The target is the NDUFA2/B8 subunit of NADH:ubiquinone oxidoreductase from Moesziomyces.

Target sequence: MSANALTRAFPKALKEVRLHLCQTGQASAGARKFLESNYKPIKQSNPDVPFLVREASGTPARAFARFERGVEKRVELDGLSSADVEKKIGELLSSSA

Starting nanobody, numbered sequentially along the chain: QVQLVESGGGLVQPGGSLRLSCVASGFTLSDDAMNWFRQAPGKEREFVAGVLWGLGFTYYADSVKGRFTVSRDDAKNTVYLQMNSLKPEDTGVYYCKREAYDYPANLWGQGTQVTVSS

A model of the two together, with the target as the first chain:
């Protein structure tokens, strides 16, 4: 298995990450699996960067990254596999990409 | 005013147990994440344990897995960290942290000292 990009320090410009998803729906299953596998390494590597999770019935899975100076980026995750969720979130957090 | 207050720390011999409490004041605990961190003298703060309550996922650092357990008591608005089989390397200041969408979004406690030594 390749190294998990989420086990590295995030860019200093990144101030918080927010993740929306449904706690039970199939379209969020990939996002839930992503959290099950990756929340711990994220917090181990980036204890001071908030990684906020909101669950609501019927909510499409999506993630938001807030950077310095109020810059915010978003990615749609609904219906994706956990591997694709991991890839999309990794890209989201890399800011300069 | 809102705050998290840790308590239950102290001096304990190796092999002993302690239960830390993290009491929420000014708001009610929800399904949002609650994490425990610790910081030993001269070291960086490290993740100890955490829970995504809404999804039912619980996480433990490898160094504490099998020895520490997170739980909560909604009637007391309190999260607990049960620490068993304590070792000298568990020594440090322990903090709880709320990581939530809703106010108060990113709230740290002030810490409670745990010292494990003969």
């Amino acid at each position: 298995m390749s190294a998990n990009a989420l086990t590295r320090a995030f860019p200093k410009a990144l101030k918080e990450v927010r993740l929306h998803l449904c706690q039970t729906g199939q379209a969020s299953a990939g996002a839930r699996k992503f959290l099950e596998s990756n929340y711990k390494p994220i917090k181990q590597s980036n204890p001071d960067v908030p990684f906020l999770v909101r669950e609501a019935s019927g909510t499409p899975a999506r993630a938001f990254a807030r950077f310095e100076r109020g810059v915010e980026k978003r990615v749609e995750l609904d219906g994706l596999s956990s591997a694709d969720v991991e890839k999309k979130i990794g890209e989201l957090l890399s800011s300069s990409a | 005013q809102v705050q998290l207050v840790e308590s239950g720390g102290g001096l304990v011999q190796p092999g002993g147990s302690l239960r830390l409490s993290c009491v929420a004041s000014g708001f009610t605990l929800s399904d949002d994440a609650m994490n425990w961190f610790r910081q030993a003298p001269g070291k960086e703060r490290e993740f100890v344990a955490g829970v995504l309550w809404g999804l039912g996922f619980t996480y433990y650092a490898d160094s504490v897995k099998g020895r520490f357990t997170v739980s909560r008591d909604d009637a007391k608005n309190t999260v607990y960290l049960q620490m068993n089989s304590l070792k000298p390397e568990d020594t440090g200041v322990y903090y709880c942290k709320r990581e939530a969408y809703d106010y108060p979004a990113n709230l740290w406690g002030q810490g409670t000292q745990v010292t494990v030594s003969s």

Every structure here is a computed model and every effect on binding an estimate from such models; none has been tested by experiment.

## Design 1: positions 97 and 104

Lys97 to Leu and Pro104 to Gly, both in CDR3, are together predicted to strengthen binding, and both edits carry forward. In the starting nanobody, Lys97 hydrogen-bonds through its side chain to the backbone of the target's Pro47, but it also sits near the target's Lys43, a like charge. Leu97 gives up the hydrogen bond and keeps only light contact with both residues. Gly104 lightly meets the target's Glu16, Arg18, Pro50 and Leu52, where Pro104 had no steady contact. Easing the repulsion at Lys43 may help, though the two edits are not separated.

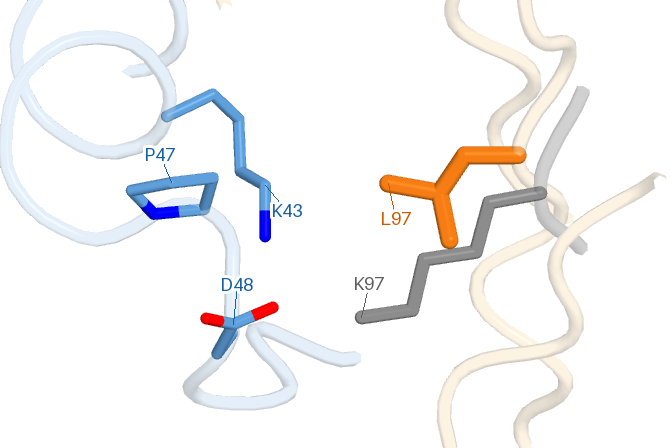
Lys97 to Leu, with the old side chain in gray, the new one in orange and the target's Lys43, Pro47 and Asp48 in blue. In every panel, a dashed line is a polar contact in that particular model; the description keeps to bonds found in a majority of the models.

## Design 2: positions 59 and 101

Tyr59 to Ile in CDR2 and Tyr101 to Thr in CDR3 are predicted to leave binding about the same, so the running best stays as it is. Tyr59 hydrogen-bonds to the backbone of the target's Leu35 and lies against its Glu36, Tyr39 and Lys40; Ile59 keeps only Tyr39. Tyr101 spans the target's strand residues Arg18, His20, Leu52, Val53 and Arg54, while Thr101 just grazes Arg54. The binder's Phe47 and Asn35 now pack on the target's Tyr39, which may offset part of the loss.

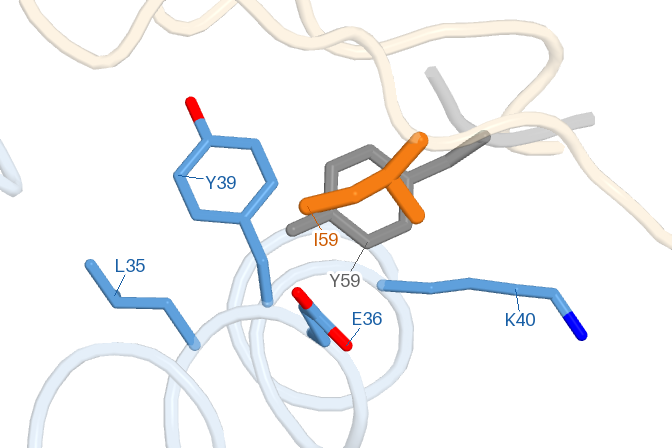
Tyr59 to Ile, beside the target's Leu35, Glu36, Tyr39 and Lys40.

## Design 3: positions 59 and 97

With Tyr59 to Ser and Leu97 to Gly, the design is predicted to weaken binding, and neither edit is kept. Ser59 retains only a light touch on the target's Lys40, losing the hydrogen bond to Leu35's backbone and the packing on the helix. Gly97 has no steady contact at all. The binder's Arg45 and Phe47 gain some contacts with the target's Gln44 and Pro47. A likely reason for the result is lost side-chain surface, since both replacements are very small.

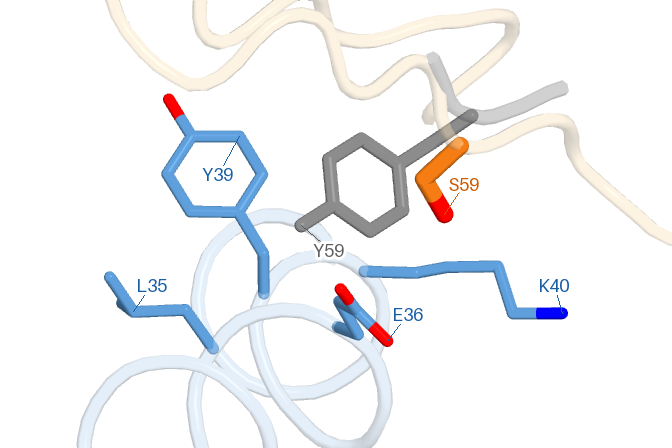
Tyr59 to Ser, beside the target's Leu35, Glu36, Tyr39 and Lys40.

## Design 4: positions 57 and 102

Phe57 to His in CDR2 and Asp102 to Gln in CDR3 give a design that is predicted to weaken binding; the running best stands. Phe57 packs on the target's Arg32, Leu35 and Glu36, whereas His57 keeps only Glu36. Asp102 forms a salt bridge with the target's Arg54, and Gln102 finds no steady partner. Gln carries no charge, so losing that salt bridge probably contributes, but the change at 57 could matter as much.

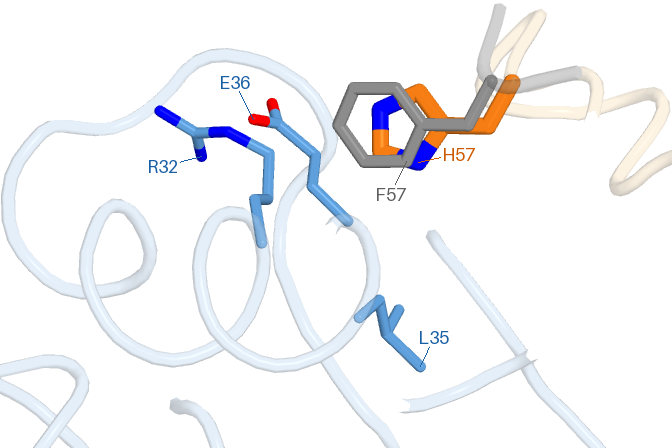
Phe57 to His, beside the target's Arg32, Leu35 and Glu36.

## Design 5: positions 35 and 102

Asn35 to Trp in CDR1, combined with Asp102 to Gln, is predicted to weaken binding, and the running best is unchanged. Asn35 hydrogen-bonds to the target's Tyr39. Trp35 replaces that bond with packing on Tyr39 and Lys43, while the binder's Phe47 loses its hold on Lys43 and Leu52 loses Leu35. Gln102 again leaves the target's Arg54 without its salt bridge. The larger ring may therefore gain contact partly at its neighbors' expense.

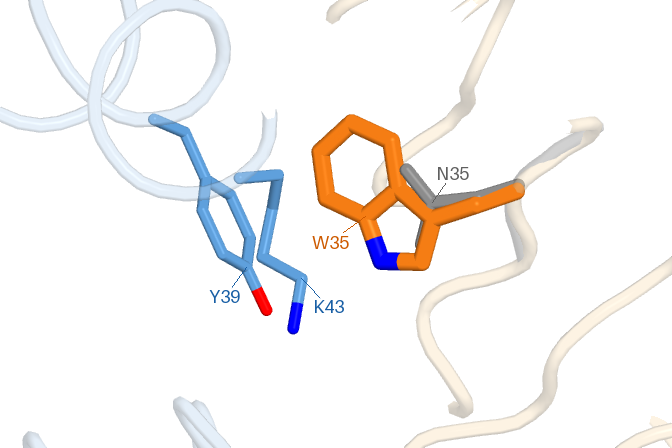
Asn35 to Trp, beside the target's Tyr39 and Lys43.

## Design 6: positions 52 and 104

Leu52 to Asn in CDR2 and Gly104 to Leu in CDR3 are together predicted to weaken binding by a large margin, so both are dropped. Leu52 packs on the target's Leu35, Tyr39 and Val53; Asn52 makes only slight contact with Leu35 and Val53. Leu104 keeps just a light touch on Pro50. Placing a polar side chain against this largely greasy patch is a plausible cause, although the edit at 104 may share it.

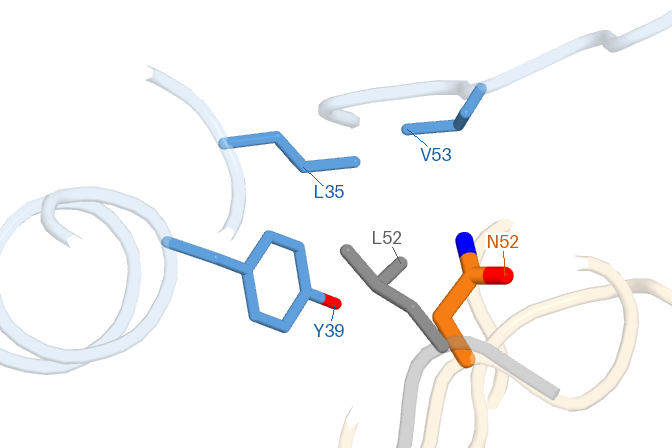
Leu52 to Asn, beside the target's Leu35, Tyr39 and Val53.

## Design 7: positions 99 and 102

Glu99 to Tyr and Asp102 to Trp, both in CDR3, are predicted to weaken binding; neither is carried forward. Glu99 forms a salt bridge with the target's Lys43, and its side chain hydrogen-bonds to Tyr39 and to the backbone of Phe51. Tyr99 turns to other residues, hydrogen-bonding to Glu16 and packing on Pro50 and Leu52. Trp102 has no steady contact in place of the salt bridge to Arg54. The loss of two negative charges facing target lysine and arginine fits the result.

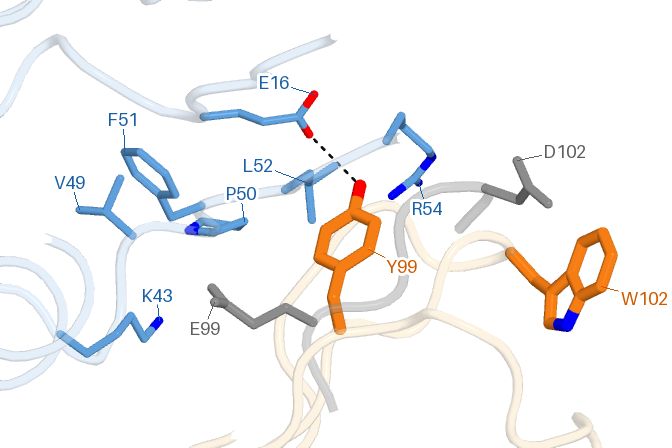
Glu99 to Tyr and Asp102 to Trp, near the target's Glu16, Lys43, Val49, Pro50, Phe51, Leu52 and Arg54.

## Design 8: positions 35, 52 and 101

Asn35 to Trp, Leu52 to Met and Tyr101 to Gln are together predicted to weaken binding greatly, leaving the running best in place. Trp35 here both hydrogen-bonds to and packs on the target's Tyr39. Met52 keeps Tyr39 and Val53 but loses Leu35. Gln101 only brushes Leu52 and Arg54, giving up the broad strand contact and the hydrogen bonds to Arg18 and His20. The reduced contact at 52 and 101 may explain the drop, but the three edits cannot be told apart.

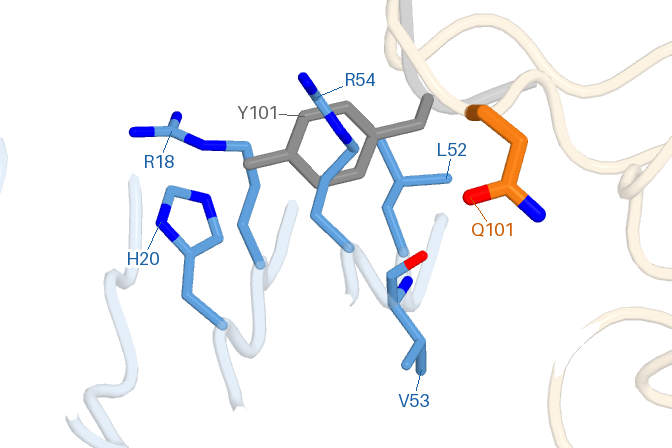
Tyr101 to Gln, beside the target's Arg18, His20, Leu52, Val53 and Arg54.

## Design 9: positions 100 and 101

Ala100 to Val and Tyr101 to His, neighbors in CDR3, are predicted to make little difference to binding, and the running best stays. Val100 lightly touches the target's Glu16, Pro50 and Leu52. His101 packs on Glu16, Arg18 and Leu52 and hydrogen-bonds to Glu16, but no longer reaches His20, Val53 or Arg54. The binder's Asp102 trades its salt bridge with Arg54 for one with Arg66. One charged pairing replacing another may help keep the balance.

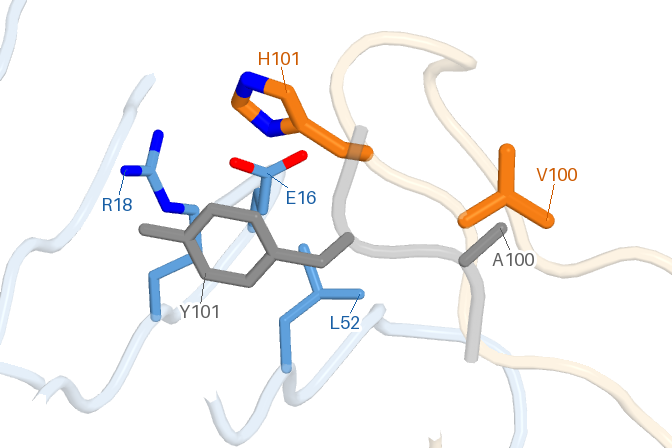
Tyr101 to His and Ala100 to Val, with the old binder laid onto the new pose near the target's Glu16, Arg18 and Leu52.

## Design 10: positions 33 and 99

Ala33 to Val in CDR1 and Glu99 to Gln in CDR3 are predicted to weaken binding by a wide margin; both are set aside. Ala33 only grazes the target's Tyr39, while Val33 packs on Tyr39 and Val53. Gln99 can still hydrogen-bond to Lys43 and packs on Pro50, but it lacks the charge for a salt bridge and loses its links to Tyr39 and Phe51. That missing charge is a reasonable suspect, with Val33's share unknown.

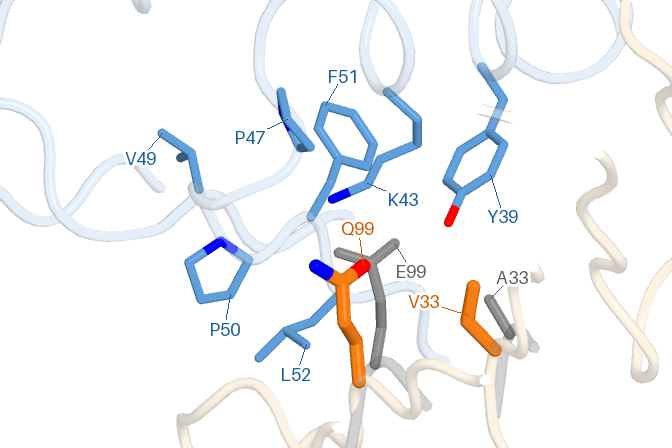
Glu99 to Gln and Ala33 to Val, near the target's Tyr39, Lys43, Pro47, Val49, Pro50, Phe51 and Leu52.

## Design 11: positions 33 and 104

Ala33 to Tyr and Gly104 to Ala are together predicted to weaken binding greatly, and the running best holds. Tyr33 appears to gain a good deal: it packs on the target's Tyr39 and Val53 and hydrogen-bonds to Glu55. Ala104 keeps light contact with Glu16 and Leu52 only. Elsewhere, the binder's Leu52 loses Val53, and Tyr101 loses its backbone hydrogen bond to Arg18. These contacts do not account for so large a drop.

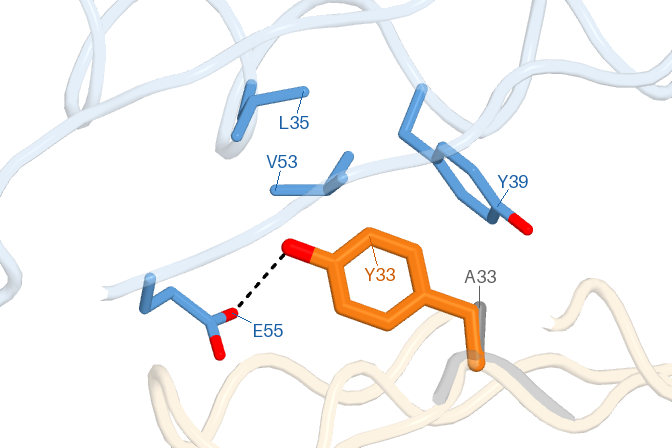
Ala33 to Tyr, beside the target's Leu35, Tyr39, Val53 and Glu55.

## Design 12: positions 32 and 57

Asp32 to Glu in CDR1 and Phe57 to Ile in CDR2 are predicted to weaken binding, so neither edit survives. Glu32 touches the target's Arg54 as lightly as Asp32 does. Ile57 keeps Glu36 but loses Arg32 and Leu35, and the binder's Leu55 also loses Arg32. Ile is greasy but smaller than Phe and not aromatic, so reduced surface on the helix may be part of the cause.

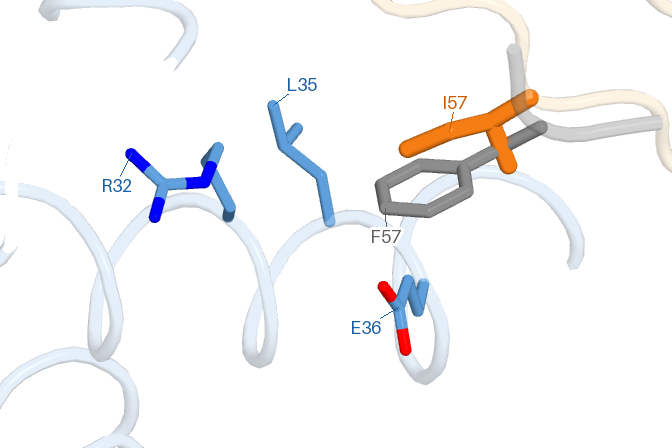
Phe57 to Ile, beside the target's Arg32, Leu35 and Glu36.

## Design 13: positions 101 and 106

Tyr101 to Trp and Asn106 to Ser, both in CDR3, are together predicted to strengthen binding, and they join the running best. Trp101 keeps the backbone hydrogen bond to the target's Arg18 and the packing on Arg18, His20, Leu52, Val53 and Arg54, and adds Leu19. It gives up the side-chain hydrogen bond to His20. Ser106 loses its predecessor's hydrogen bond to Pro47's backbone and touches the loop only lightly. Trp's larger aromatic surface probably helps, though Ser106 arrives with it.

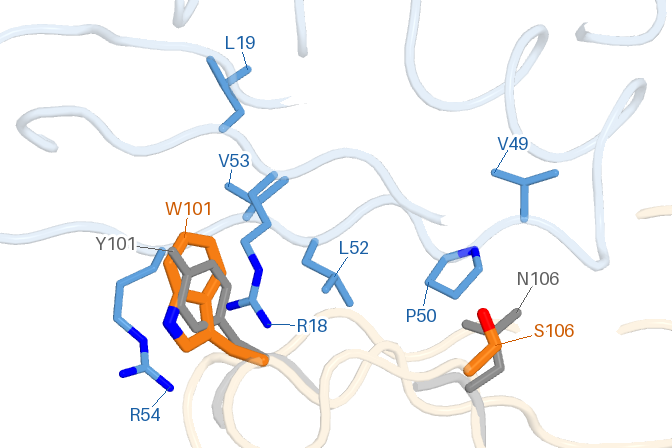
Tyr101 to Trp and Asn106 to Ser, near the target's Arg18, Leu19, Val49, Pro50, Leu52, Val53 and Arg54.

## Design 14: positions 28, 33 and 105

Thr28 to Ile and Ala33 to Pro in CDR1, with Ala105 to Tyr in CDR3, are predicted to strengthen binding, and all three are carried forward. Ile28, like Thr28, has no steady contact with the target. Pro33 packs on the target's Val53, and Tyr105 touches Pro50 and Leu52 as lightly as Ala105 did. The binder's Asn35 now packs on Tyr39, and Glu99 on Pro50 and Phe51. Pro33's nonpolar contact may contribute, but the edits are not separated.

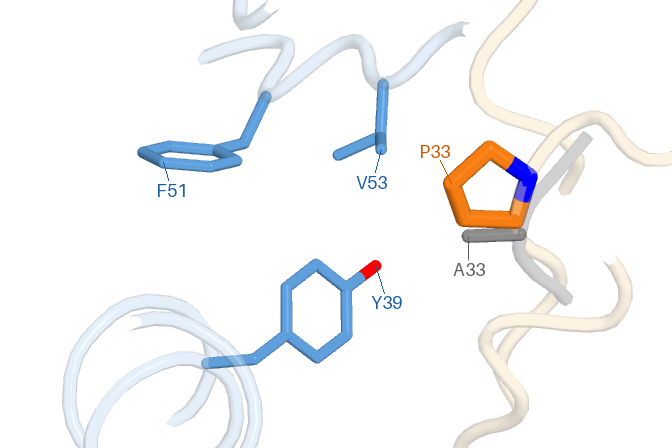
Ala33 to Pro, beside the target's Tyr39, Phe51 and Val53.

## Design 15: positions 55 and 59

Leu55 to Thr and Tyr59 to Arg, both in CDR2, are predicted to weaken binding severely, and the running best remains. The modelling does not settle on a trustworthy arrangement for this pair, so no new contacts can be read. What is at stake is clear: Leu55 packs on the target's Gln23, Arg32 and Glu55, and Tyr59 holds Leu35, Glu36, Tyr39 and Lys40. Arg59 would bring positive charge to a region containing Lys40 and Lys43, a possible source of repulsion.

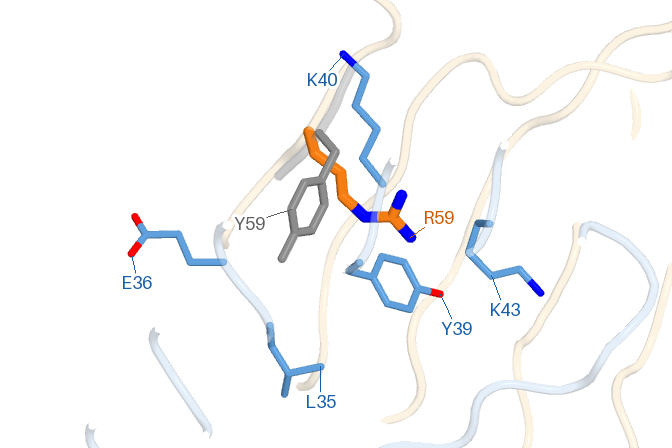
Tyr59 to Arg, laid onto the earlier design's pose near the target's Leu35, Glu36, Tyr39, Lys40 and Lys43.

## Design 16: positions 52 and 104

Leu52 to Phe and Gly104 to Phe are together predicted to weaken binding by a large margin, and neither is kept. Phe52 packs on the target's Leu35 and Tyr39, as Leu52 does, and adds Val53. Phe104, however, has no steady contact, and the binder's Pro33 and Glu99 lose Val53 and Phe51. Two bulky rings may disturb their surroundings, but the contacts alone do not explain the size of the drop.

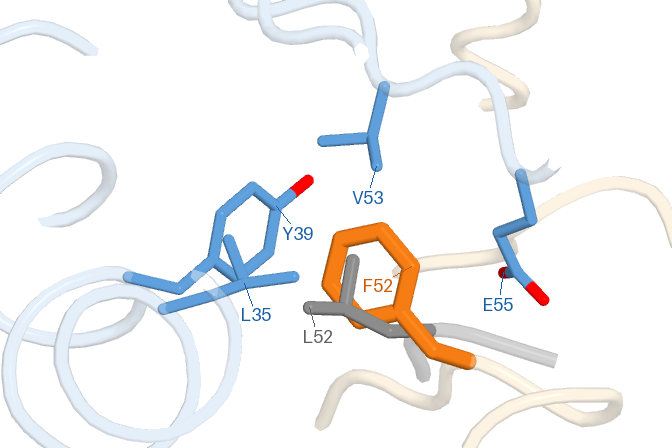
Leu52 to Phe, beside the target's Leu35, Tyr39, Val53 and Glu55.

## The best design and what this target wants

The overall best is the running best from Design 14, predicted to bind far more strongly than the starting nanobody. It carries Thr28 to Ile, Ala33 to Pro, Lys97 to Leu, Tyr101 to Trp, Pro104 to Gly, Ala105 to Tyr and Asn106 to Ser.

Final sequence: QVQLVESGGGLVQPGGSLRLSCVASGFILSDDPMNWFRQAPGKEREFVAGVLWGLGFTYYADSVKGRFTVSRDDAKNTVYLQMNSLKPEDTGVYYCLREAWDYGYSLWGQGTQVTVSS

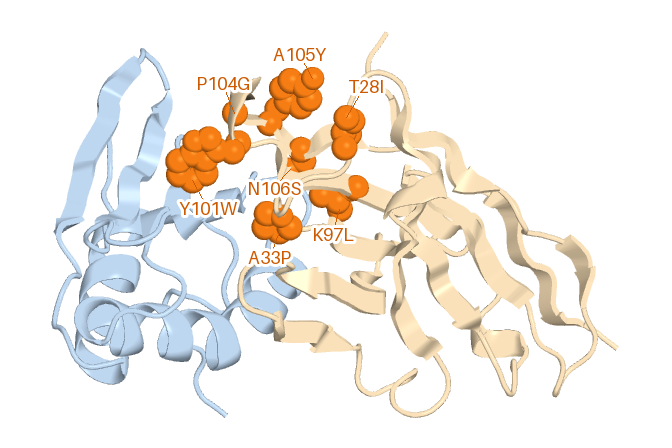
The whole final complex, with the target in pale blue, the binder in pale orange and the side chains that differ from the start as orange spheres.

The predictions favor a binder that sets greasy and aromatic side chains against the target's helix and strands, and acids against its basic residues.

In CDR2, keep Leu52 facing the target's Leu35 and Tyr39: Asn, Met and Phe all coincide with large predicted losses, always beside other edits. Phe57 looks better than His or Ile. Tyr59 is a sound choice; Ile may be tolerated, while Ser and Arg appear in weaker designs.

In CDR3, a broad aromatic suits position 101, with Trp the most promising, though designs with Thr or His there hold about level. Keep Glu99 for the target's Lys43 and Asp102 for Arg54; every design that neutralizes either is predicted to be weaker. Leu97 seems preferable to Lys or Gly, and Gly104 to anything larger tried there.

In CDR1, Asn35 looks safer than Trp. Position 33 is subtle: Pro appears in a stronger design, Val and Tyr in much weaker ones, despite their added contacts. Extra contact at one position is therefore no guarantee of a better binder. Avoid adding positive charge near Lys40 and Lys43, and test paired edits singly before trusting either.